The target is a SUKH-3 domain-containing protein from Streptomyces.

Target sequence: MLVPPPGPFDAAVRFITTYGLLNLTHPSDPESKLITNPTGGYEGDFGEIADLSRELGKRLFRIGYDLPDAGIFVVAEDGEFYCIHHAGVHYLGSDEFEFFGNWVKGDMQSV

Starting antibody Fv, with VH and VL each numbered sequentially: VH: EVKLEESGGGLVQPGRSMKLSCVASGFTSSRYIANWVRQSPEKGLEWIAQIFNSSFNYETYYSDSVKGRFTISRDDSKSSVYLQMKNLRSEDMGIYYCTWYRRFGSNWGQGTSVTVSS VL: DVVMTQTPLSLPVSLGDQASISCRSSQSLIGIYGTTELHWYLQKPGQSPKLLIHRASYRASGVPDRFSGSGSGTDFTLKISRVEAEDLGVYFCSQSTKHPHTFGGGTKLELK

All structures and effects on binding described here are computational predictions, not laboratory measurements.

## Step 1: VH F56Y + VH Y101L

VH F56Y + VH Y101L is computed to be neutral, so the starting design remains the running best. Like the phenylalanine it replaces, VH Y56 in CDR-H2 lies against target Y65, L67, A70 and I72, and it adds a hydrogen bond to the A70 backbone. Neither residue at VH 101 in CDR-H3 engages the target consistently, while VH R31 loses its salt bridge to target E48. The largely hydrophobic patch appears to accept either aromatic ring.

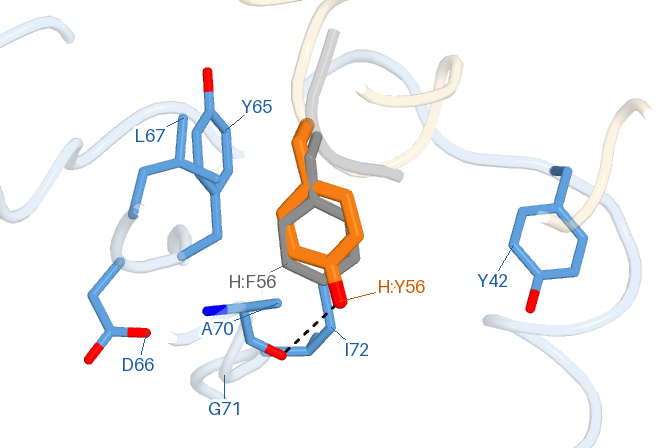
VH F56Y beside target Y65, L67, A70 and I72, with the old side chain in gray, the new one in orange and target residues in blue. These views use one predicted model apiece and draw its polar contacts as dashes; the discussion ignores those that don't recur across predictions.

## Step 2: VH F52M + VH E59D

By the score, VH F52M + VH E59D is far inferior, and it is discarded. In the running best, both CDR-H2 residues rest on target L67, with VH F52 also covering P68 and A70. The variant cannot be placed reliably on the target. A flexible methionine and a shorter acid may cover this surface poorly, but their effects cannot be separated.

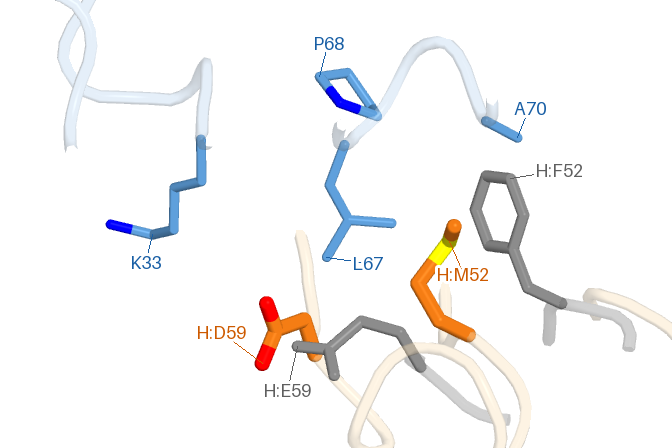
VH F52M + VH E59D with target K33, L67, P68 and A70.

## Step 3: VH S54R

VH S54R is expected to make little difference and is not retained. The CDR-H2 serine only grazes target Y42, whereas arginine lies against it. Elsewhere, VH R103 settles against target H86, and the salt bridge from VH R31 to target E48 disappears. These gains and losses may roughly cancel.

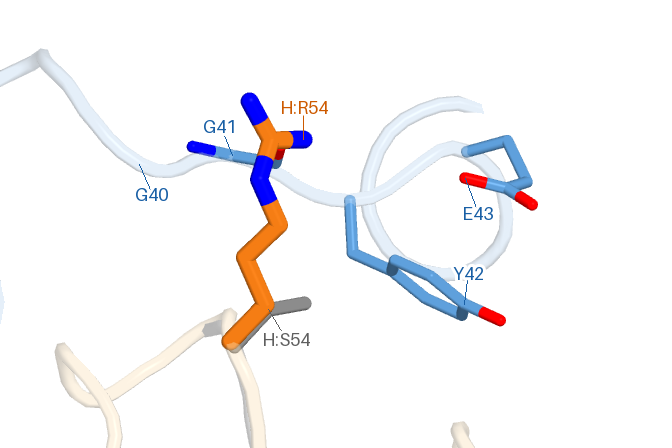
VH S54R next to target G40, G41, Y42 and E43.

## Step 4: VH R103K

VH R103K is computed to be favorable and becomes the running best. This CDR-H3 position keeps its positive charge and its marginal contact with target H86. The differences lie elsewhere: VH S30 gains a hydrogen bond to target E43, while VH R31 loses its salt bridge to target E48 and VL Y33 its backbone hydrogen bond to target H90. The contacts do not readily explain the improvement.

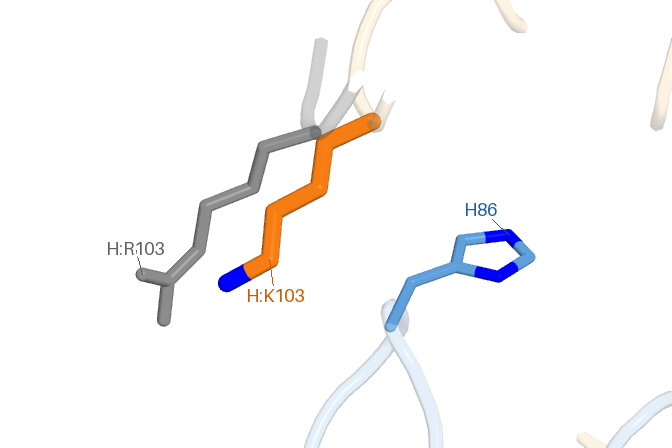
VH R103K near target H86.

## Step 5: VH F56R

VH F56R is expected to hurt severely, and phenylalanine stays. Its ring sits on target Y65, L67, A70 and I72, whereas the arginine variant has no dependable predicted binding mode. Burying a charge among nonpolar groups is costly, which probably makes arginine a poor match for this patch.

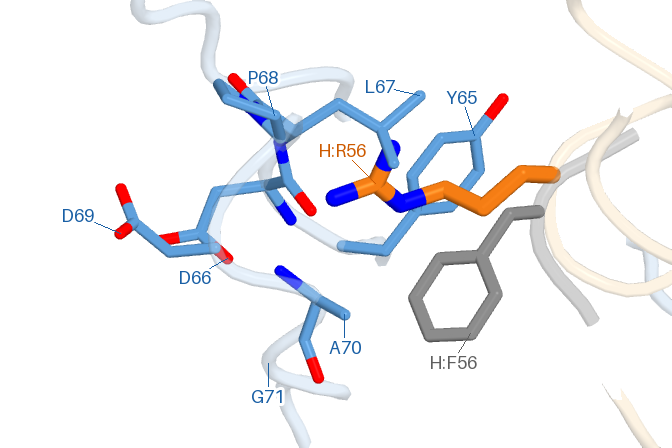
VH F56R laid onto the earlier design's pose, with target Y65 through G71.

## Step 6: VL Y33V

The edit VL Y33V is computed to be strongly unfavorable and is dropped. The CDR-L1 tyrosine hydrogen bonds to target D66 and nestles among D66, D69, G71, C83, H85, H90 and M108. With valine, the arrangement of the complex becomes uncertain. A short, branched side chain presumably cannot fill this site, and it has no hydroxyl to offer the aspartate.

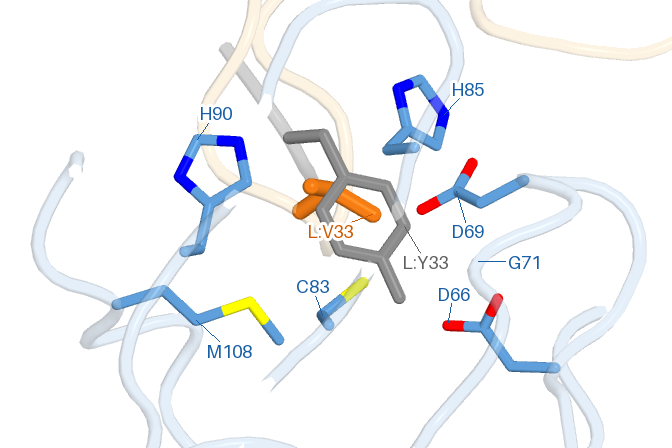
VL Y33V among target D66, D69, G71, C83, H85, H90 and M108.

## Step 7: VL Y33S

VL Y33S is far inferior by the score, leaving the running best unchanged. Again, the tyrosine's contacts around target D66, H85 and H90 give way to an unreliable placement. Serine has a hydroxyl but holds it close to the backbone. Together with valine, it suggests that this site needs the reach and bulk of the ring.

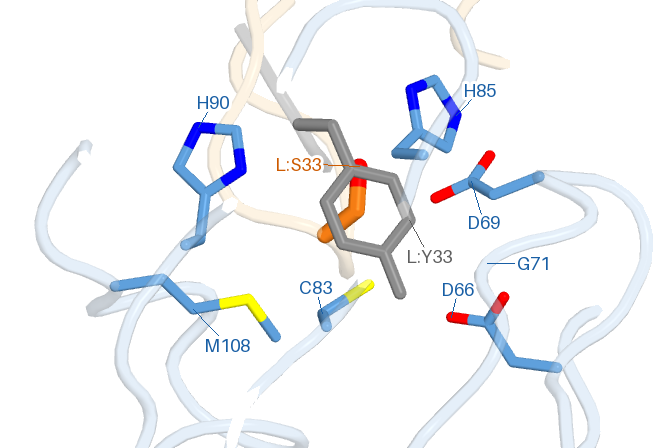
VL Y33S with surrounding target residues, including D66, C83, H85 and H90.

## Step 8: VH S54H

VH S54H is expected to hurt and is set aside. The serine forms a hydrogen bond with target G41, backbone to backbone. Histidine also bonds to that backbone and adds contact with target G40, but VH S30 loses its hydrogen bond to target E43. Since arginine is tolerated in step 3, size alone is an unlikely cause; the rigid ring may instead disturb the fit along this target loop.

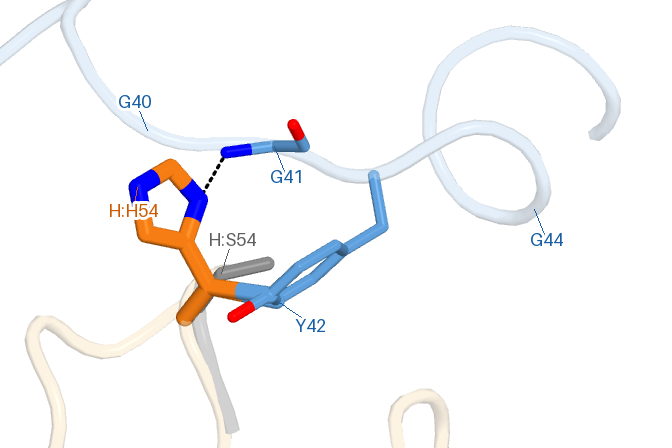
VH S54H alongside target G40, G41, Y42 and G44.

## Step 9: VH R31K

By the score, VH R31K is level with the running best, which stands. At this stage the CDR-H1 arginine only brushes target E43, and lysine makes similarly faint contact with target Y42 and G44. Exchanging one loosely engaged positive side chain for another seems to matter little.

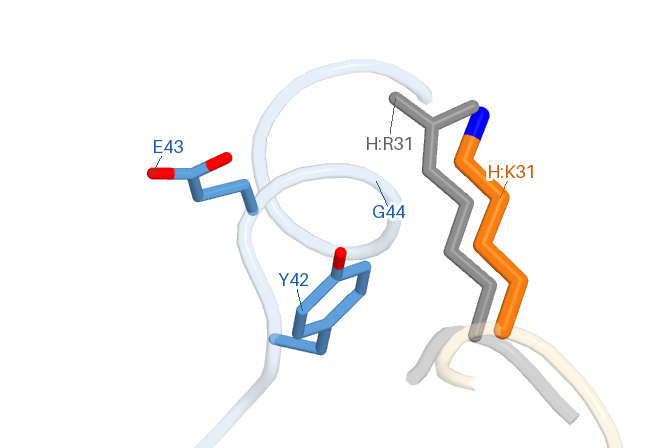
VH R31K near target Y42, E43 and G44.

## Step 10: VH F52L

VH F52L is computed to be highly unfavorable and is rejected. Phenylalanine leans on target L67 and P68, whereas the leucine variant yields no trustworthy complex. Because leucine is also nonpolar, the broad, flat ring is probably what counts. Losing that ring could likewise account for step 2, although the effect of VH E59D remains unknown.

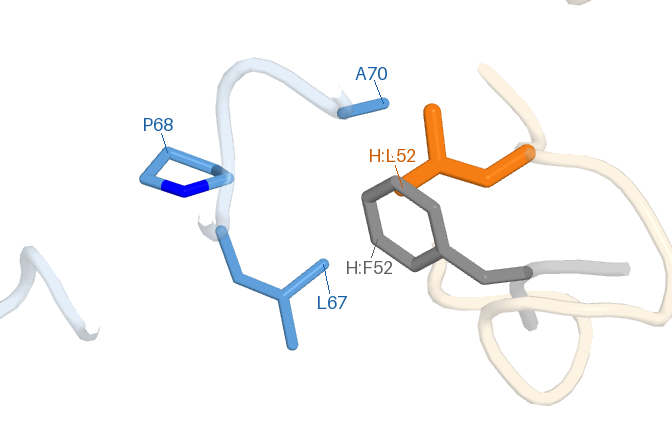
VH F52L beside target L67, P68 and A70.

## Step 11: VH R31Q

VH R31Q is superior by the score and joins VH R103K in the running best. Glutamine only skims target G44, much as arginine skims E43. The gains appear in CDR-H3, where VH Y101 hydrogen bonds to target H86, and VH R102 and VH K103 form salt bridges with target E48. Removing a competing positive charge may let this loop pair with the glutamate, which would fit the lack of benefit from lysine at VH 31.

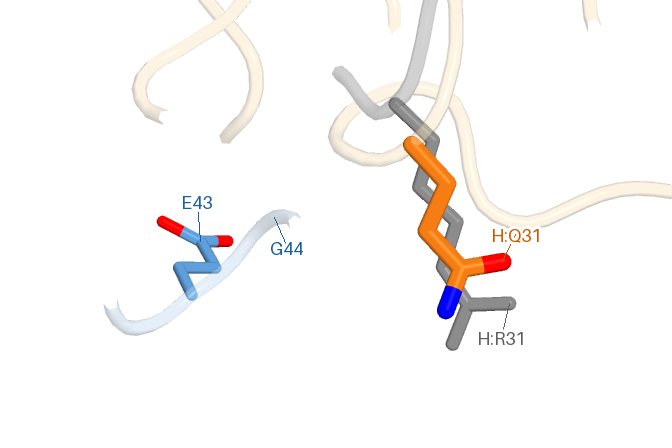
VH R31Q with target E43 and G44.

## Step 12: VH K103Y

VH K103Y is expected neither to help nor to hurt, so lysine is kept. Tyrosine replaces the salt bridge to target E48 with a hydrogen bond and preserves the contact with target H86. A positive charge thus seems dispensable here when the side chain can reach the same partners.

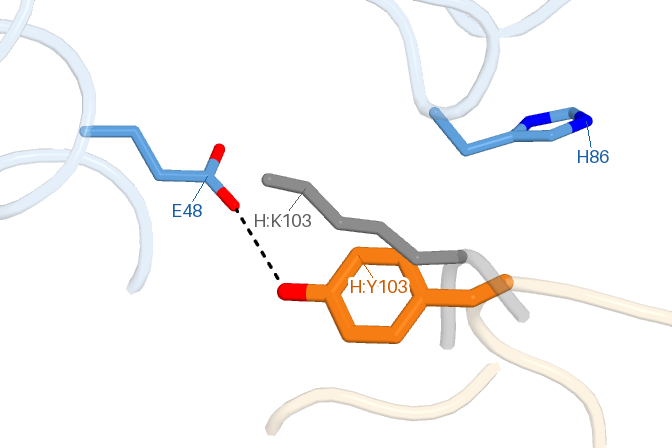
VH K103Y with target E48 and H86.

## Step 13: VH F56I + VH Y101F

The pair VH F56I + VH Y101F is computed to be unfavorable and is not carried forward. Isoleucine keeps contact with target Y65 and A70 but gives up L67 and I72. At VH 101, removing the hydroxyl ends both the hydrogen bond and the packing with target H86. VH F52 also parts from target L67, and VL K98 loses a salt bridge to target D29. Either edit could contribute to the decline.

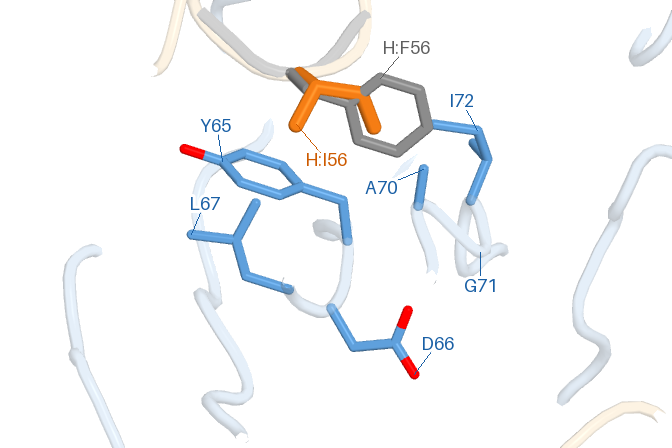
VH F56I beside target Y65, L67, A70 and I72.

## Step 14: VH F56L

Compared with the running best, VH F56L is inferior by the score and is discarded. Leucine meets target Y65, L67, A70 and I72 just as phenylalanine does, and VL Y33 regains its backbone hydrogen bond to target H90. The contacts alone therefore do not explain the result. An aromatic face may simply fit this patch more closely than a branched aliphatic group.

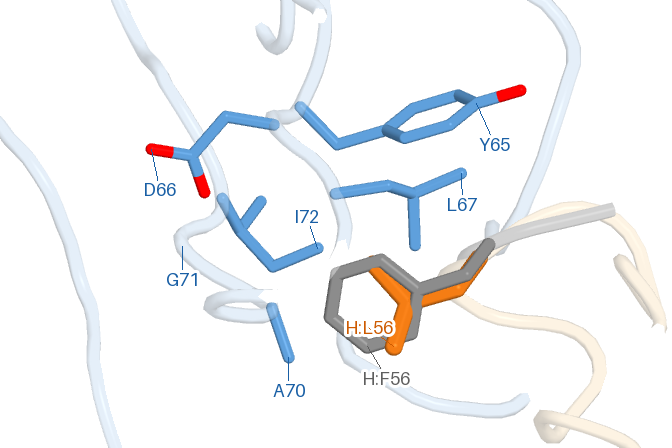
VH F56L with target Y65, L67, A70 and I72.

## Step 15: VH F56I

On its own, VH F56I is expected to hurt, and the running best holds. Isoleucine reaches target Y65, A70 and I72 but misses L67, from which VH F52 again separates. The edit is thus unfavorable even without VH Y101F, possibly because the ring at VH 56 helps seat the rest of CDR-H2 around target L67.

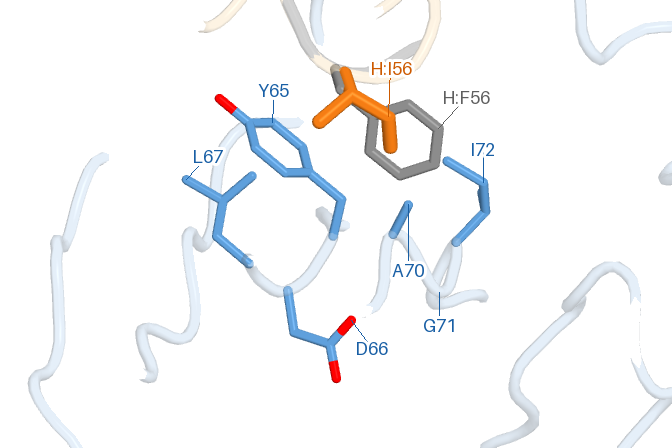
The single edit VH F56I near target Y65, L67, A70 and I72.

## Step 16: VL I32R + VL T35D

VL I32R + VL T35D is expected to help, and both CDR-L1 edits enter the running best. Where isoleucine merely lies against target D69, arginine adds a salt bridge to it, contacts target W103 and M108, and hydrogen bonds to target S32 and the W103 backbone. Aspartate keeps the threonine's contact with target A87 and adds a hydrogen bond to target H86.

Elsewhere, VH Q31 comes to rest on target Y42 and VH S54 gains a hydrogen bond to the target G41 backbone, while the links from VH Y101 to target H86 and from VL K98 to target D29 are lost. Arginine plausibly suits a site with an acid beside nonpolar groups, since it carries its charge on a long aliphatic stem. Neither edit is tested alone, however, so the credit belongs to the pair.

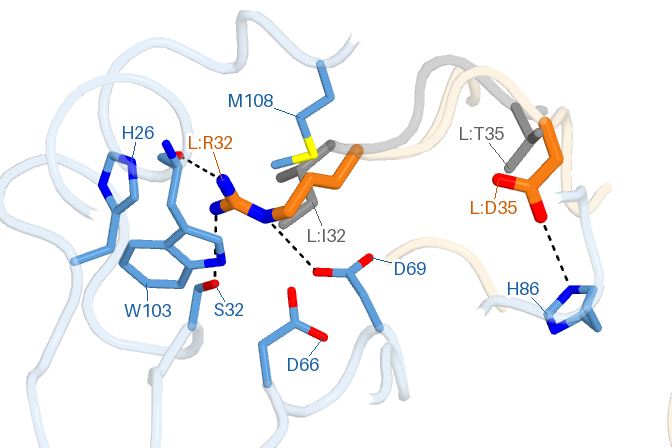
VL I32R + VL T35D among target S32, D69, H86, W103 and M108.

## Step 17: VH S106D + VL T97V

VH S106D + VL T97V is computed to be neutral and is not adopted. Neither position, in CDR-H3 and CDR-L3 respectively, has lasting contact with the target before or after the change. VL R32 gains a hydrogen bond to target H26 and VL K98 recovers its salt bridge to target D29, while VH Q31 and VH S54 lose their gains from step 16. These indirect shifts may offset one another.

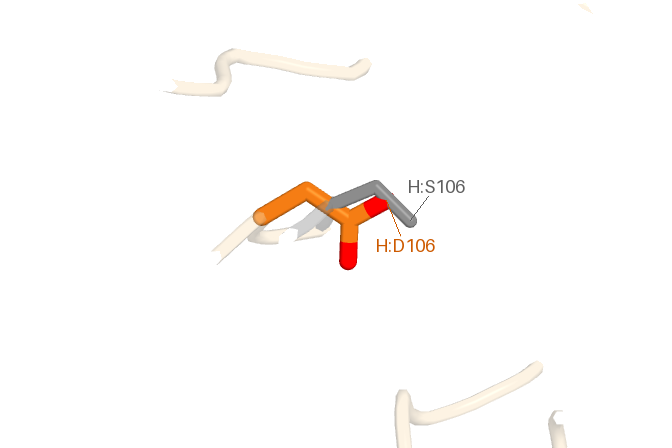
VH S106D, with no target residue close enough to be drawn.

## The final design and what the target favors

The best design overall is that of step 16, carrying VH R31Q + VH R103K + VL I32R + VL T35D. It is far superior to the starting design by the score, and its interface is predicted with confidence.

Final sequence: VH: EVKLEESGGGLVQPGRSMKLSCVASGFTSSQYIANWVRQSPEKGLEWIAQIFNSSFNYETYYSDSVKGRFTISRDDSKSSVYLQMKNLRSEDMGIYYCTWYRKFGSNWGQGTSVTVSS VL: DVVMTQTPLSLPVSLGDQASISCRSSQSLIGRYGDTELHWYLQKPGQSPKLLIHRASYRASGVPDRFSGSGSGTDFTLKISRVEAEDLGVYFCSQSTKHPHTFGGGTKLELK

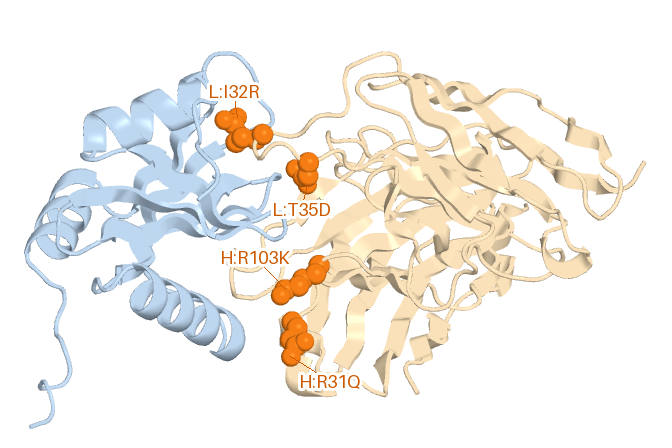
The whole final complex, with the target in pale blue, the binder in pale orange and side chains that differ from the start as orange spheres.

The predictions favor an interface built on aromatic anchors. VL 33 calls for tyrosine, which fills the site lined by target C83, H85 and H90 and bonds to D66. VH 52 calls for phenylalanine against target L67, and VH 56 for phenylalanine, or apparently tyrosine, over target Y65, L67, A70 and I72.

Around these anchors, the predictions favor complementary polar groups: VL R32 together with VL D35, facing target D69 and H86, a neutral glutamine at VH 31, and lysine or tyrosine at VH 103 to reach target E48. Hydrogen bonds from VH S55 to target D45 and R62, and from VL E37 to target H86, appear in both the starting and final designs, although no step tests them.

The changes expected to hurt most are shrinking VL Y33, replacing the ring of VH F52 and placing arginine at VH 56. Leucine or isoleucine at VH 56 and histidine at VH 54 carry smaller predicted penalties and are also best avoided.